Substitutions in a minibinder against a Bifidobacterium HNH domain protein

The target is an HNH endonuclease 5 domain-containing protein from Bifidobacterium: MADDICRICGKEGPLSFEHIPPQSVGNDHTVKLYSGVDAVKSSLTGQDDMEGLKYRQLQRGQGFKTICSSCNSYLGQNYVKPFSEFYRATGQQILVSDFQKGDKSIHFKTDRLMPLAFVKQVMSNFCVSAGDMHDCKDYLLDRESTVFPQRYRLHMFIVDNLREQKLFTGWMVPIFADYTCCKMACIRIPPFAFTLFDLSSSNKVPEWPGNITDLARVPWGEKPGIEFHLPVLKAANHSPLSWGNVG

The starting design was a 93-residue minibinder: MTEKEEKKFMEILDKILERAKKKKVKDPKEKRKVLIELIKEEAEKFKGTPIGKALKRLIKLIKLAEKVSDDPKVLLVLQGLNGGKSHFIVPDD

Structure prediction before any mutation:
């Protein structure tokens, strides 16, 4: 309909389905998609699981139908492979690593990551799932652009339970006990979780670990040695509002 | 809501938060109660508008947060301001 607006380029027209995470990392099977609000309401009635909640069944993996096919193709051609390689490598490392139970952070090095492509894939996932990010158009549709919108701050977390449910919050505005608020969106797709802060719509943003915003400006094609120091989310950390408190 | 309406909403919210801060209430449950009352006042001023609807939705979320949140640092969460939705995804197998 005339209201079908691509969340990346802003053009009116038919939308296409974008898989998050990409199908190439195993997101290609039947899943159930629930509303987060309905899940919270169900827990208030004493139900312990998703039984009885409305859902949509997606046959070939989860995603969103919010961007046009031209943008979808551009994202897939340029960012999916570098993202998927790091996704698999990180997931494999967690499976074979002897993570100490209770470890709250992880340190590791890589020289195989193209950070620009990785960040662009992550930012496109936020555009696709949360929307209202029109100022990312030029950054995303020019793979070599390093002009990252200054209003955003991106944080990354490691999810050591690879079976943890995927979560897409969309934009939220939490109000904290000190009467500050921030605008943020969260995506959990194990082995990763991400929080995106919108600094222009926040009066105070929490000082959380895992800030990877500087990776957004590494030139295309470069694979610098990167030393990650990232917080680890445990399965008990259900609320995305406390991911930065990993303790 | 449009981008212009969102900016206006955030300005209104910021004023509500400053008024709540001046009440100097320390208990989280009382902080939520104060916020609810202040939000209700502003919602009447904007009755029938997208801003007023967003303010009423915020009151519902405060009550929900009281029942499911154990983090005393979080008073409430606004979601769905621009039609966005949260989603849980459970593998079918």
């Amino acid at each position: 309909m005339a209201d079908d607006i691509c969340r990346i380029c802003g053009k009116e027209g038919p939308l296409s389905f974008e898989h998050i995470p990409p199908q190439s990392v195993g997101n290609d099977h039947t899943v159930k998609l629930y509303s987060g609000v309905d899940a919270v309401k169900s827990s208030l009635t004493g139900q312990d699981d998703m039984e009885g909640l409305k859902y949509r069944q997606l046959q070939r993996g989860q995603g969103f139908k919010t961007i046009c096919s031209s943008c979808n193709s551009y994202l897939g051609q340029n960012y999916v492979k570098p993202f998927s390689e790091f996704y698999r490598a990180t997931g494999q490392q967690i499976l074979v690593s002897d993570f100490q139970k209770g470890d709250k952070s992880i340190h590791f090095k890589t020289d195989r990551l193209m950070p620009l492509a990785f960040v662009k894939q992550v930012m496109s996932n936020f555009c696709v799932s949360a929307g209202d990010m029109h100022d990312c158009k030029d950054y995303l549709l020019d793979r070599e652009s390093t002009v990252f919108p200054q209003r955003y701050r991106l944080h990354m977390f490691i999810v050591d339970n690879l079976r943890e449910q995927k979560l897409f919050t969309g934009w939220m505005v939490p109000i904290f006990a000190d009467y500050t608020c921030c605008k943020m969106a969260c995506i959990r797709i194990p082995p990763f979780a991400f929080t995106l802060f919108d600094l222009s719509s926040s009066n105070k943003v929490p000082e959380w670990p895992g800030n990877i915003t500087d990776l957004a400006r590494v030139p295309w094609g470069e694979k610098p040695g990167i030393e990650f120091h990232l917080p680890v989310l445990k399965a008990a950390n259900h609320s995305p509002l406390s991911w930065g408190n990993v303790g | 809501m449009t981008e212009k309406e969102e900016k206006k909403f955030m300005e209104i919210l910021d004023k509500i938060l400053e008024r709540a801060k001046k009440k100097k209430v320390k208990d989280p449950k009382e902080k939520r109660k104060v916020l609810i009352e202040l939000i209700k006042e502003e919602a009447e001023k904007f009755k029938g508008t997208p801003i007023g609807k967003a303010l009423k939705r915020l009151i519902k979320l405060i009550k929900l947060a009281e029942k499911v949140s154990d983090d005393p640092k979080v008073l409430l969460v606004l979601q769905g301001l621009n039609g966005g939705k949260s989603h849980f995804i459970v593998p079918d197998d």

The site centred on exposed strand edges of the target. The binder's first strand paired with target Val173 and Ile175, while its second ran between target Lys32 to Tyr34 and Lys166 to Phe168. Its helices covered target Ile175, Tyr179 and Leu44. All structures and binding changes here were predicted by computer, and none was measured.

The first step, Leu35 to Glu in the binder's second helix, was expected to weaken binding greatly. The leucine had only grazed target Ile175 and Tyr179, yet the variant could not be placed reliably. A charge in this oily region may have disturbed the binder's own packing.

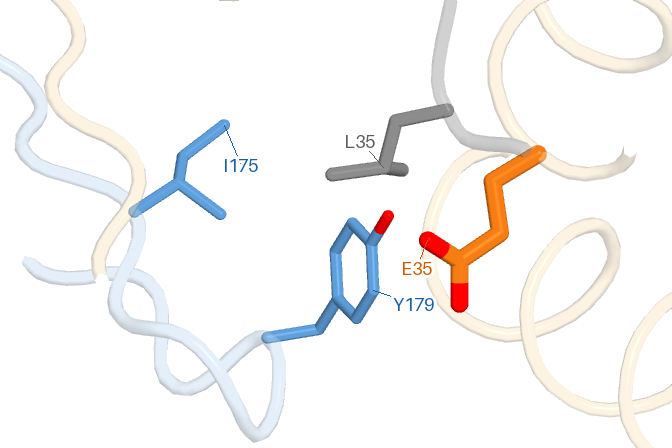
Leu35 to Glu beside target Ile175 and Tyr179, with the old side chain gray, the new one orange and target residues blue. Here and below, any dashes link polar atoms that lie close in one sampled model; only those that persist from model to model count as bonds in the text.

Compared with the current lead, still the starting design, a binder carrying Leu13 to Val, Leu17 to Ile and Lys31 to Phe showed a large loss of predicted affinity. Both first-helix leucines had rested on target Ile175, and Lys31 had hydrogen-bonded to the backbone of target Ala177, which a phenylalanine side chain cannot do. No dependable pose emerged, and the blame could not be divided.

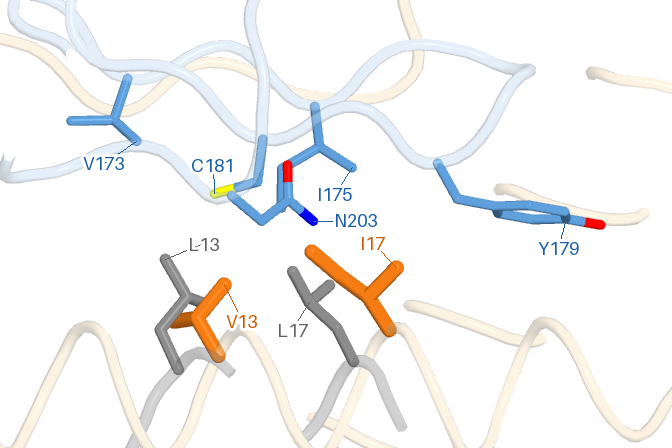
Leu13 to Val and Leu17 to Ile near target Ile175, Tyr179 and Cys181.

Grafting Leu13 to Phe and Leu17 to Val onto the lead sharply loosened its modelled grip, again leaving the pose uncertain. Lys31 was intact this time, so changing the leucine pair was enough. Shape probably mattered, and valine and isoleucine also suit helices less well than leucine.

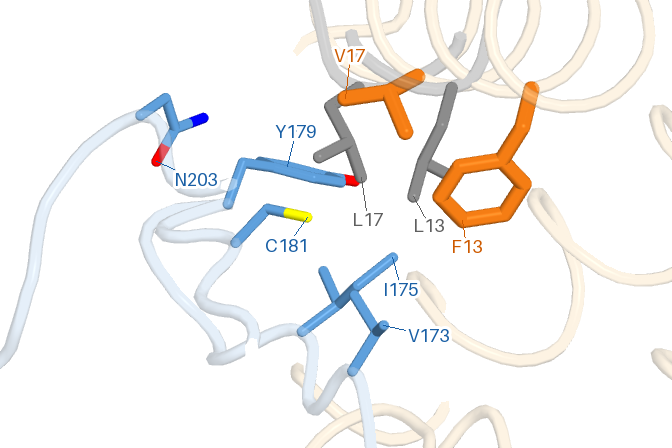
Leu13 to Phe and Leu17 to Val near target Ile175, Tyr179 and Cys181.

Given Val74 to Gln and Leu78 to Phe, the model expected improved binding. Gln74, in the loop before the first strand, still touched target Leu241 but left Phe176. Phe78 kept the leucine's backbone bond and packing with target Val173. These contacts did not explain the gain, but the pair became the current lead.

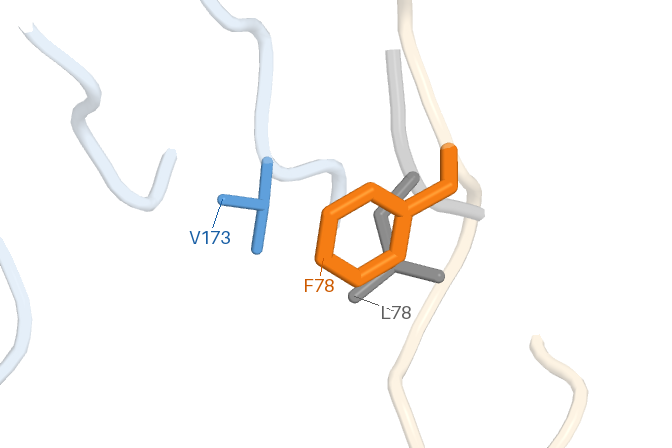
Leu78 to Phe beside target Val173.

With Lys21 to Arg, Gln79 to Val and Asp92 to Ala, the binder was predicted to hold the target more firmly. Arg21 added a hydrogen bond to the backbone of target Tyr179. Val79, a natural strand former, stayed on target Met172 but gave up the glutamine's bond to Thr169. In the tail, Ala92 kept a backbone bond to target Thr30 and lost the bond to Gln57. All three were carried forward, their separate effects unknown.

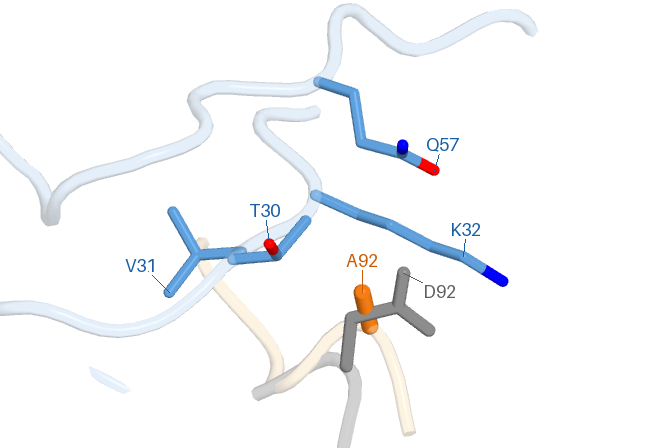
Asp92 to Ala near target Thr30, Val31, Lys32 and Gln57.

Arg57 to Asn with Pro91 to Phe was expected to weaken binding. Position 57, in the third helix, had no lasting target contact either way. Pro91 had hardly reached the target, whereas Phe91 entered the pocket of target Val31, Leu33, Gln62 and Phe168, originally occupied by binder Ile89. Filling it apparently meant sliding the second strand along.

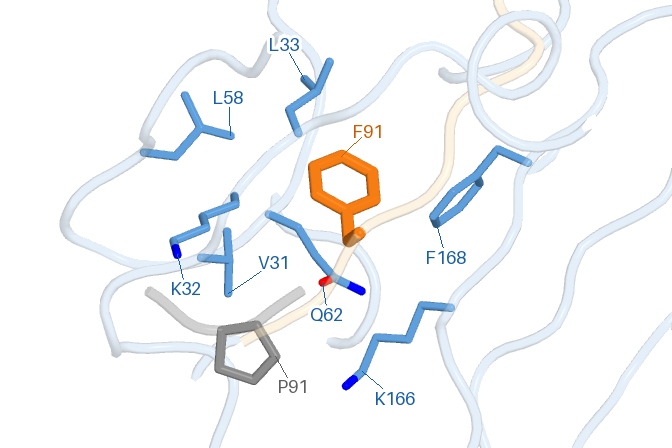
Pro91 to Phe among target Val31, Leu33, Gln62 and Phe168.

Against the same lead, Arg57 to Asn alone showed a gain in predicted affinity and was kept, which pointed to Phe91 as the previous step's liability. Asn57 made no steady target contact, so its effect was presumably indirect. The modelled pairing slipped by one residue: binder Gln74 replaced Lys73 opposite target Ala177, and binder Ile89 now paired with target Tyr34.

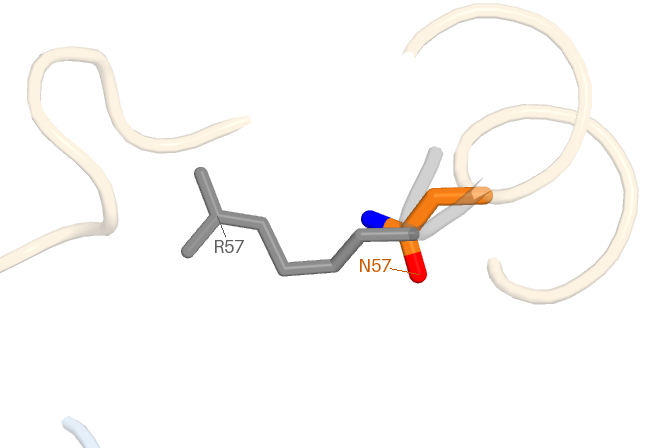
Arg57 to Asn, with no target residue close enough to draw.

Adding Glu6 to Gln, Pro91 to Phe and Asp93 to Gln loosened the new lead's predicted grip. Position 6, in the first helix, made little contact before or after. Phe91 extended the proline's packing on target Tyr34 to Met50, but terminal Gln93 lost the aspartate's hydrogen bonds to target His29 and Arg163, a possible cost.

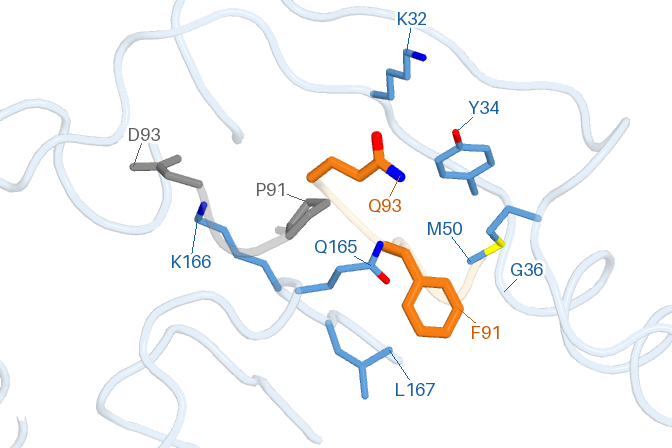
Pro91 to Phe and Asp93 to Gln, with target Lys32, Tyr34 and Met50.

For Glu3 to Ser, the model expected diminished binding. Removing an acid near target Asp132 should have eased repulsion, but the glutamate had also packed against that residue, and serine scarcely reached it. Binder Phe88 lost touch with target Leu33 too. Lost packing may have outweighed any electrostatic relief.

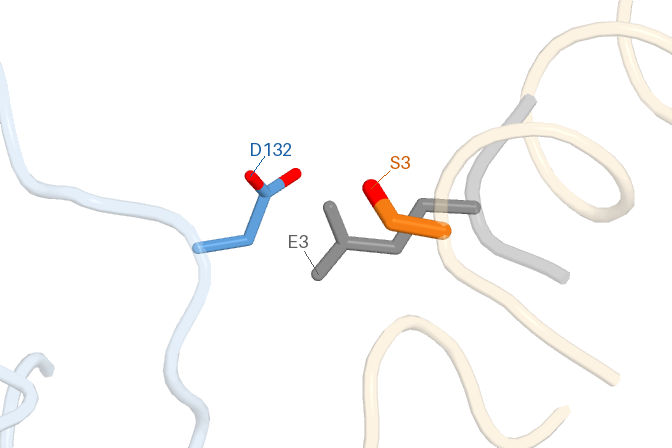
Glu3 to Ser beside target Asp132.

With Val68 to Leu and Pro91 to Phe, the modelled binder held on much less firmly. Leu68, just after the third helix, added target Val40 to its contact with Leu44. Phe91 again took the pocket around target Leu33, and binder Ser86 and His87 lost their backbone bonds to target Gly170 and Gly36. The extra hydrophobic contact seemingly came at the expense of the existing pairing.

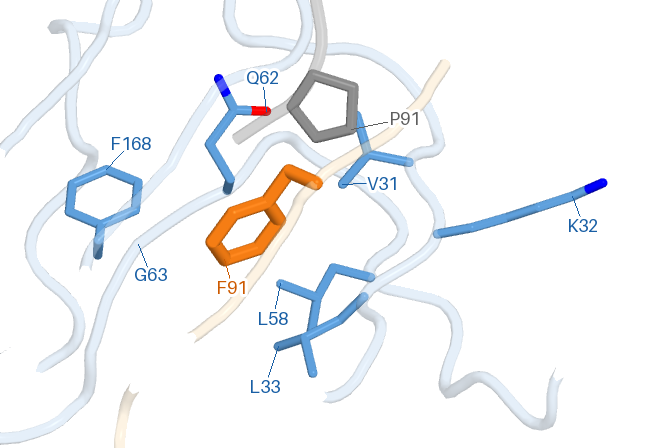
Pro91 to Phe near target Val31, Leu33, Gln62 and Phe168.

Lys60 to Glu with Ile89 to Leu was expected to weaken binding. The charge reversal in the third helix involved no steady target contact. Leu89 left target Tyr34 for the pocket around Leu33, pairing with Lys166 as in the starting design, and the same backbone bonds from binder Ser86 and His87 disappeared. Either substitution could have been responsible.

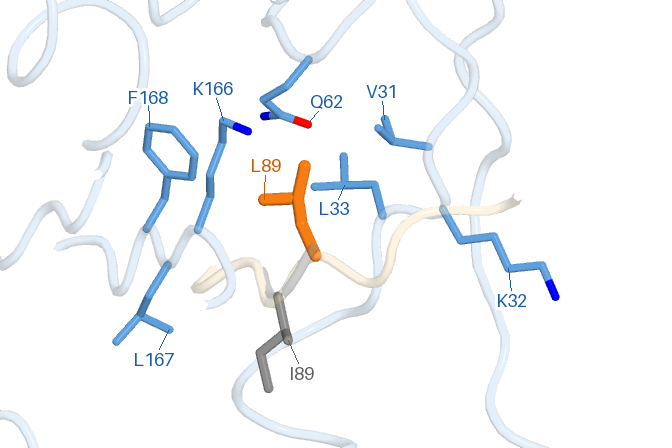
Ile89 to Leu among target Val31, Leu33, Lys166 and Phe168.

Relative to the current lead, His87 to Pro showed a loss of predicted affinity. This loop position kept its backbone bond to target Gly36 but stopped packing on it. Binder Ser86 lost its bond to target Gly170, and binder Lys85 approached the similarly charged target Arg7, suggesting that the rigid proline had reshaped the loop.

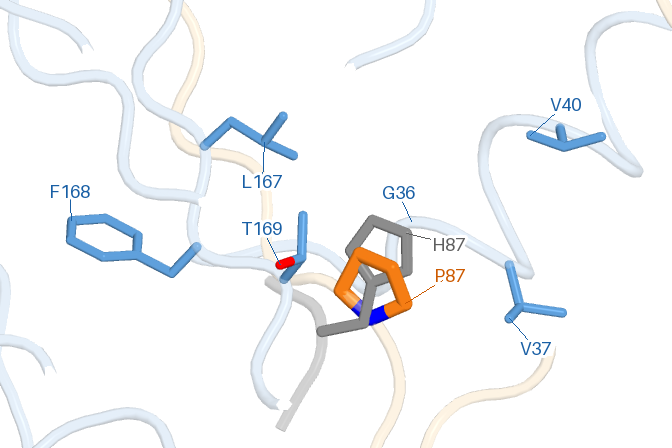
His87 to Pro near target Gly36 and Thr169.

Putting Glu30 to Arg and Lys31 to Arg into the second helix greatly loosened the predicted grip. Position 30 lost only a glancing contact with target Tyr179. Arg31 preserved the lysine's hydrogen bonds to target Ala177 and Tyr179, though not its packing on Ala177. Such small differences did not account for so large a drop.

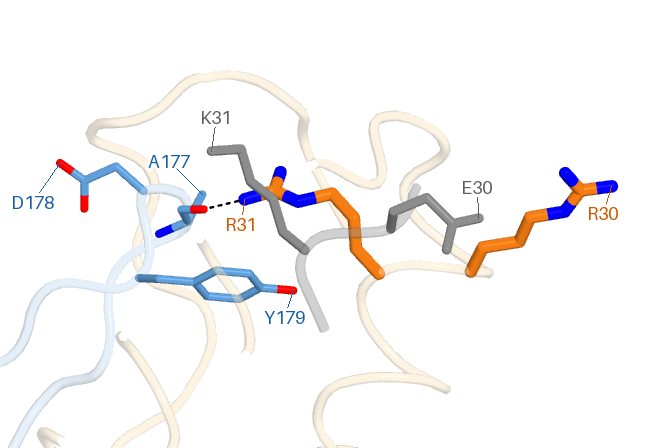
Glu30 to Arg and Lys31 to Arg near target Ala177, Asp178 and Tyr179.

Given Asp14 to Gly and Val34 to Ala, the model expected weaker binding. Gly14 lost the aspartate's hydrogen bond to target Asn203, and glycine tends to destabilize helices. Position 34 only brushed target Tyr179 in either form. The loop before the first strand also reverted to its original pairing.

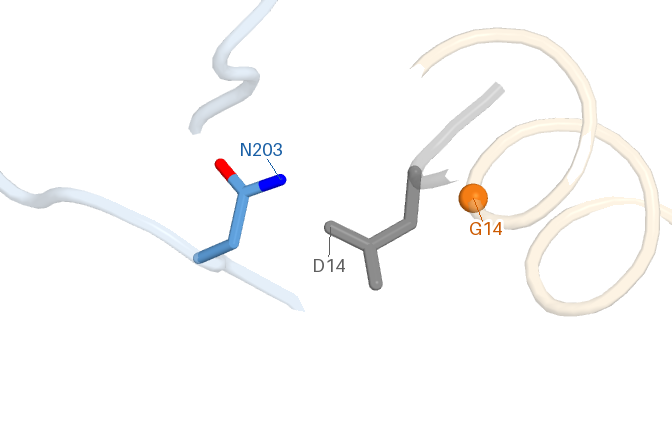
Asp14 to Gly beside target Asn203.

With Phe78 to Ile, the binder was predicted to hold less firmly. Since the strand had slipped, the ring had lain on target Pro174 and Leu241. Isoleucine instead paired with target Val173 in a shifted pose, and binder Leu17 and Leu58 came off target Ile175. The broad aromatic side chain had probably helped anchor the strand.

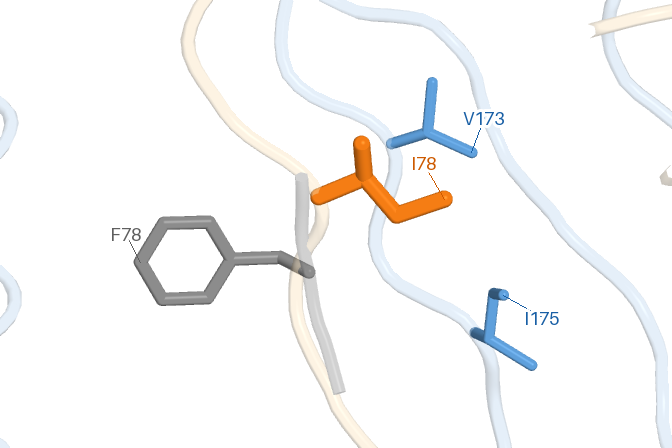
Phe78 to Ile near target Val173 and Ile175.

Gly80 to Pro with Ile89 to Leu was expected to improve binding, and this became the current lead. Pro80, like the glycine, only skimmed target Trp171 and Met172, but may have stiffened the backbone. Leu89 this time stayed paired with target Tyr34 and packed on Met50 and Leu167, while binder Phe78 gained target Met172 and Pro240. Leu89 had also appeared in a losing pair, so its value may depend on its companions.

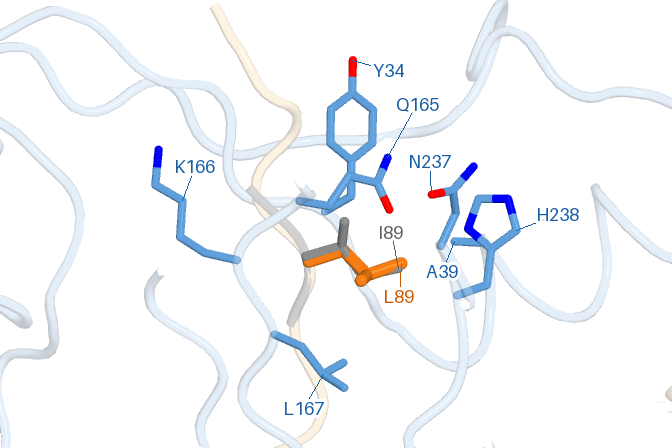
Ile89 to Leu near target Tyr34 and Leu167.

Compared with that lead, Leu89 to Lys showed a large loss of predicted affinity. The lysine abandoned target Tyr34, Met50 and Leu167 for a backbone bond to Lys166, and binder Val90 lost its packing on target Leu33. A charged side chain seemed poorly suited to this hydrophobic patch.

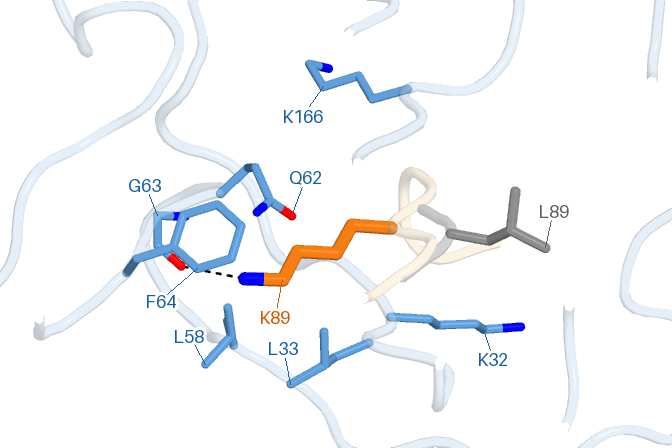
Leu89 to Lys near target Lys32, Leu33 and Lys166.

The best design therefore carried Arg21, Asn57, Gln74, Phe78, Val79, Pro80, Leu89 and Ala92. It was predicted to bind far better than the start, with a confidently modelled interface: MTEKEEKKFMEILDKILERARKKKVKDPKEKRKVLIELIKEEAEKFKGTPIGKALKNLIKLIKLAEKVSDDPKQLLVFVPLNGGKSHFLVPAD

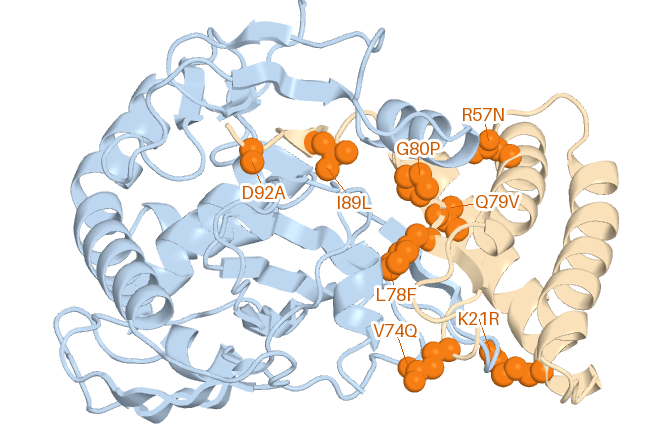
The final complex, with the target pale blue, the binder pale orange and the changed side chains as orange spheres.

For this target, the predictions favor backbone pairing along its strand edges, supported by well-fitted hydrophobic side chains. On the binder's first strand, that meant an aromatic at 78 over target Pro174 and Leu241, with Val77 and Val79 against target Ile175. On the second, it meant Phe88 and Val90 on target Leu33, and an aliphatic residue at 89 over target Met50 and Leu167. In the helices, they favor keeping leucines 13, 17 and 35 around target Ile175, with Asp14, Arg21 and Lys31 supplying hydrogen bonds nearby.

The predictions argue against charge at binder positions 35 and 89, proline at 87, serine at 3 and paired arginines at 30 and 31. Phe91 lost in every combination tried, despite making more contacts. Added bulk is best judged by what it does to the pairing of the whole strand.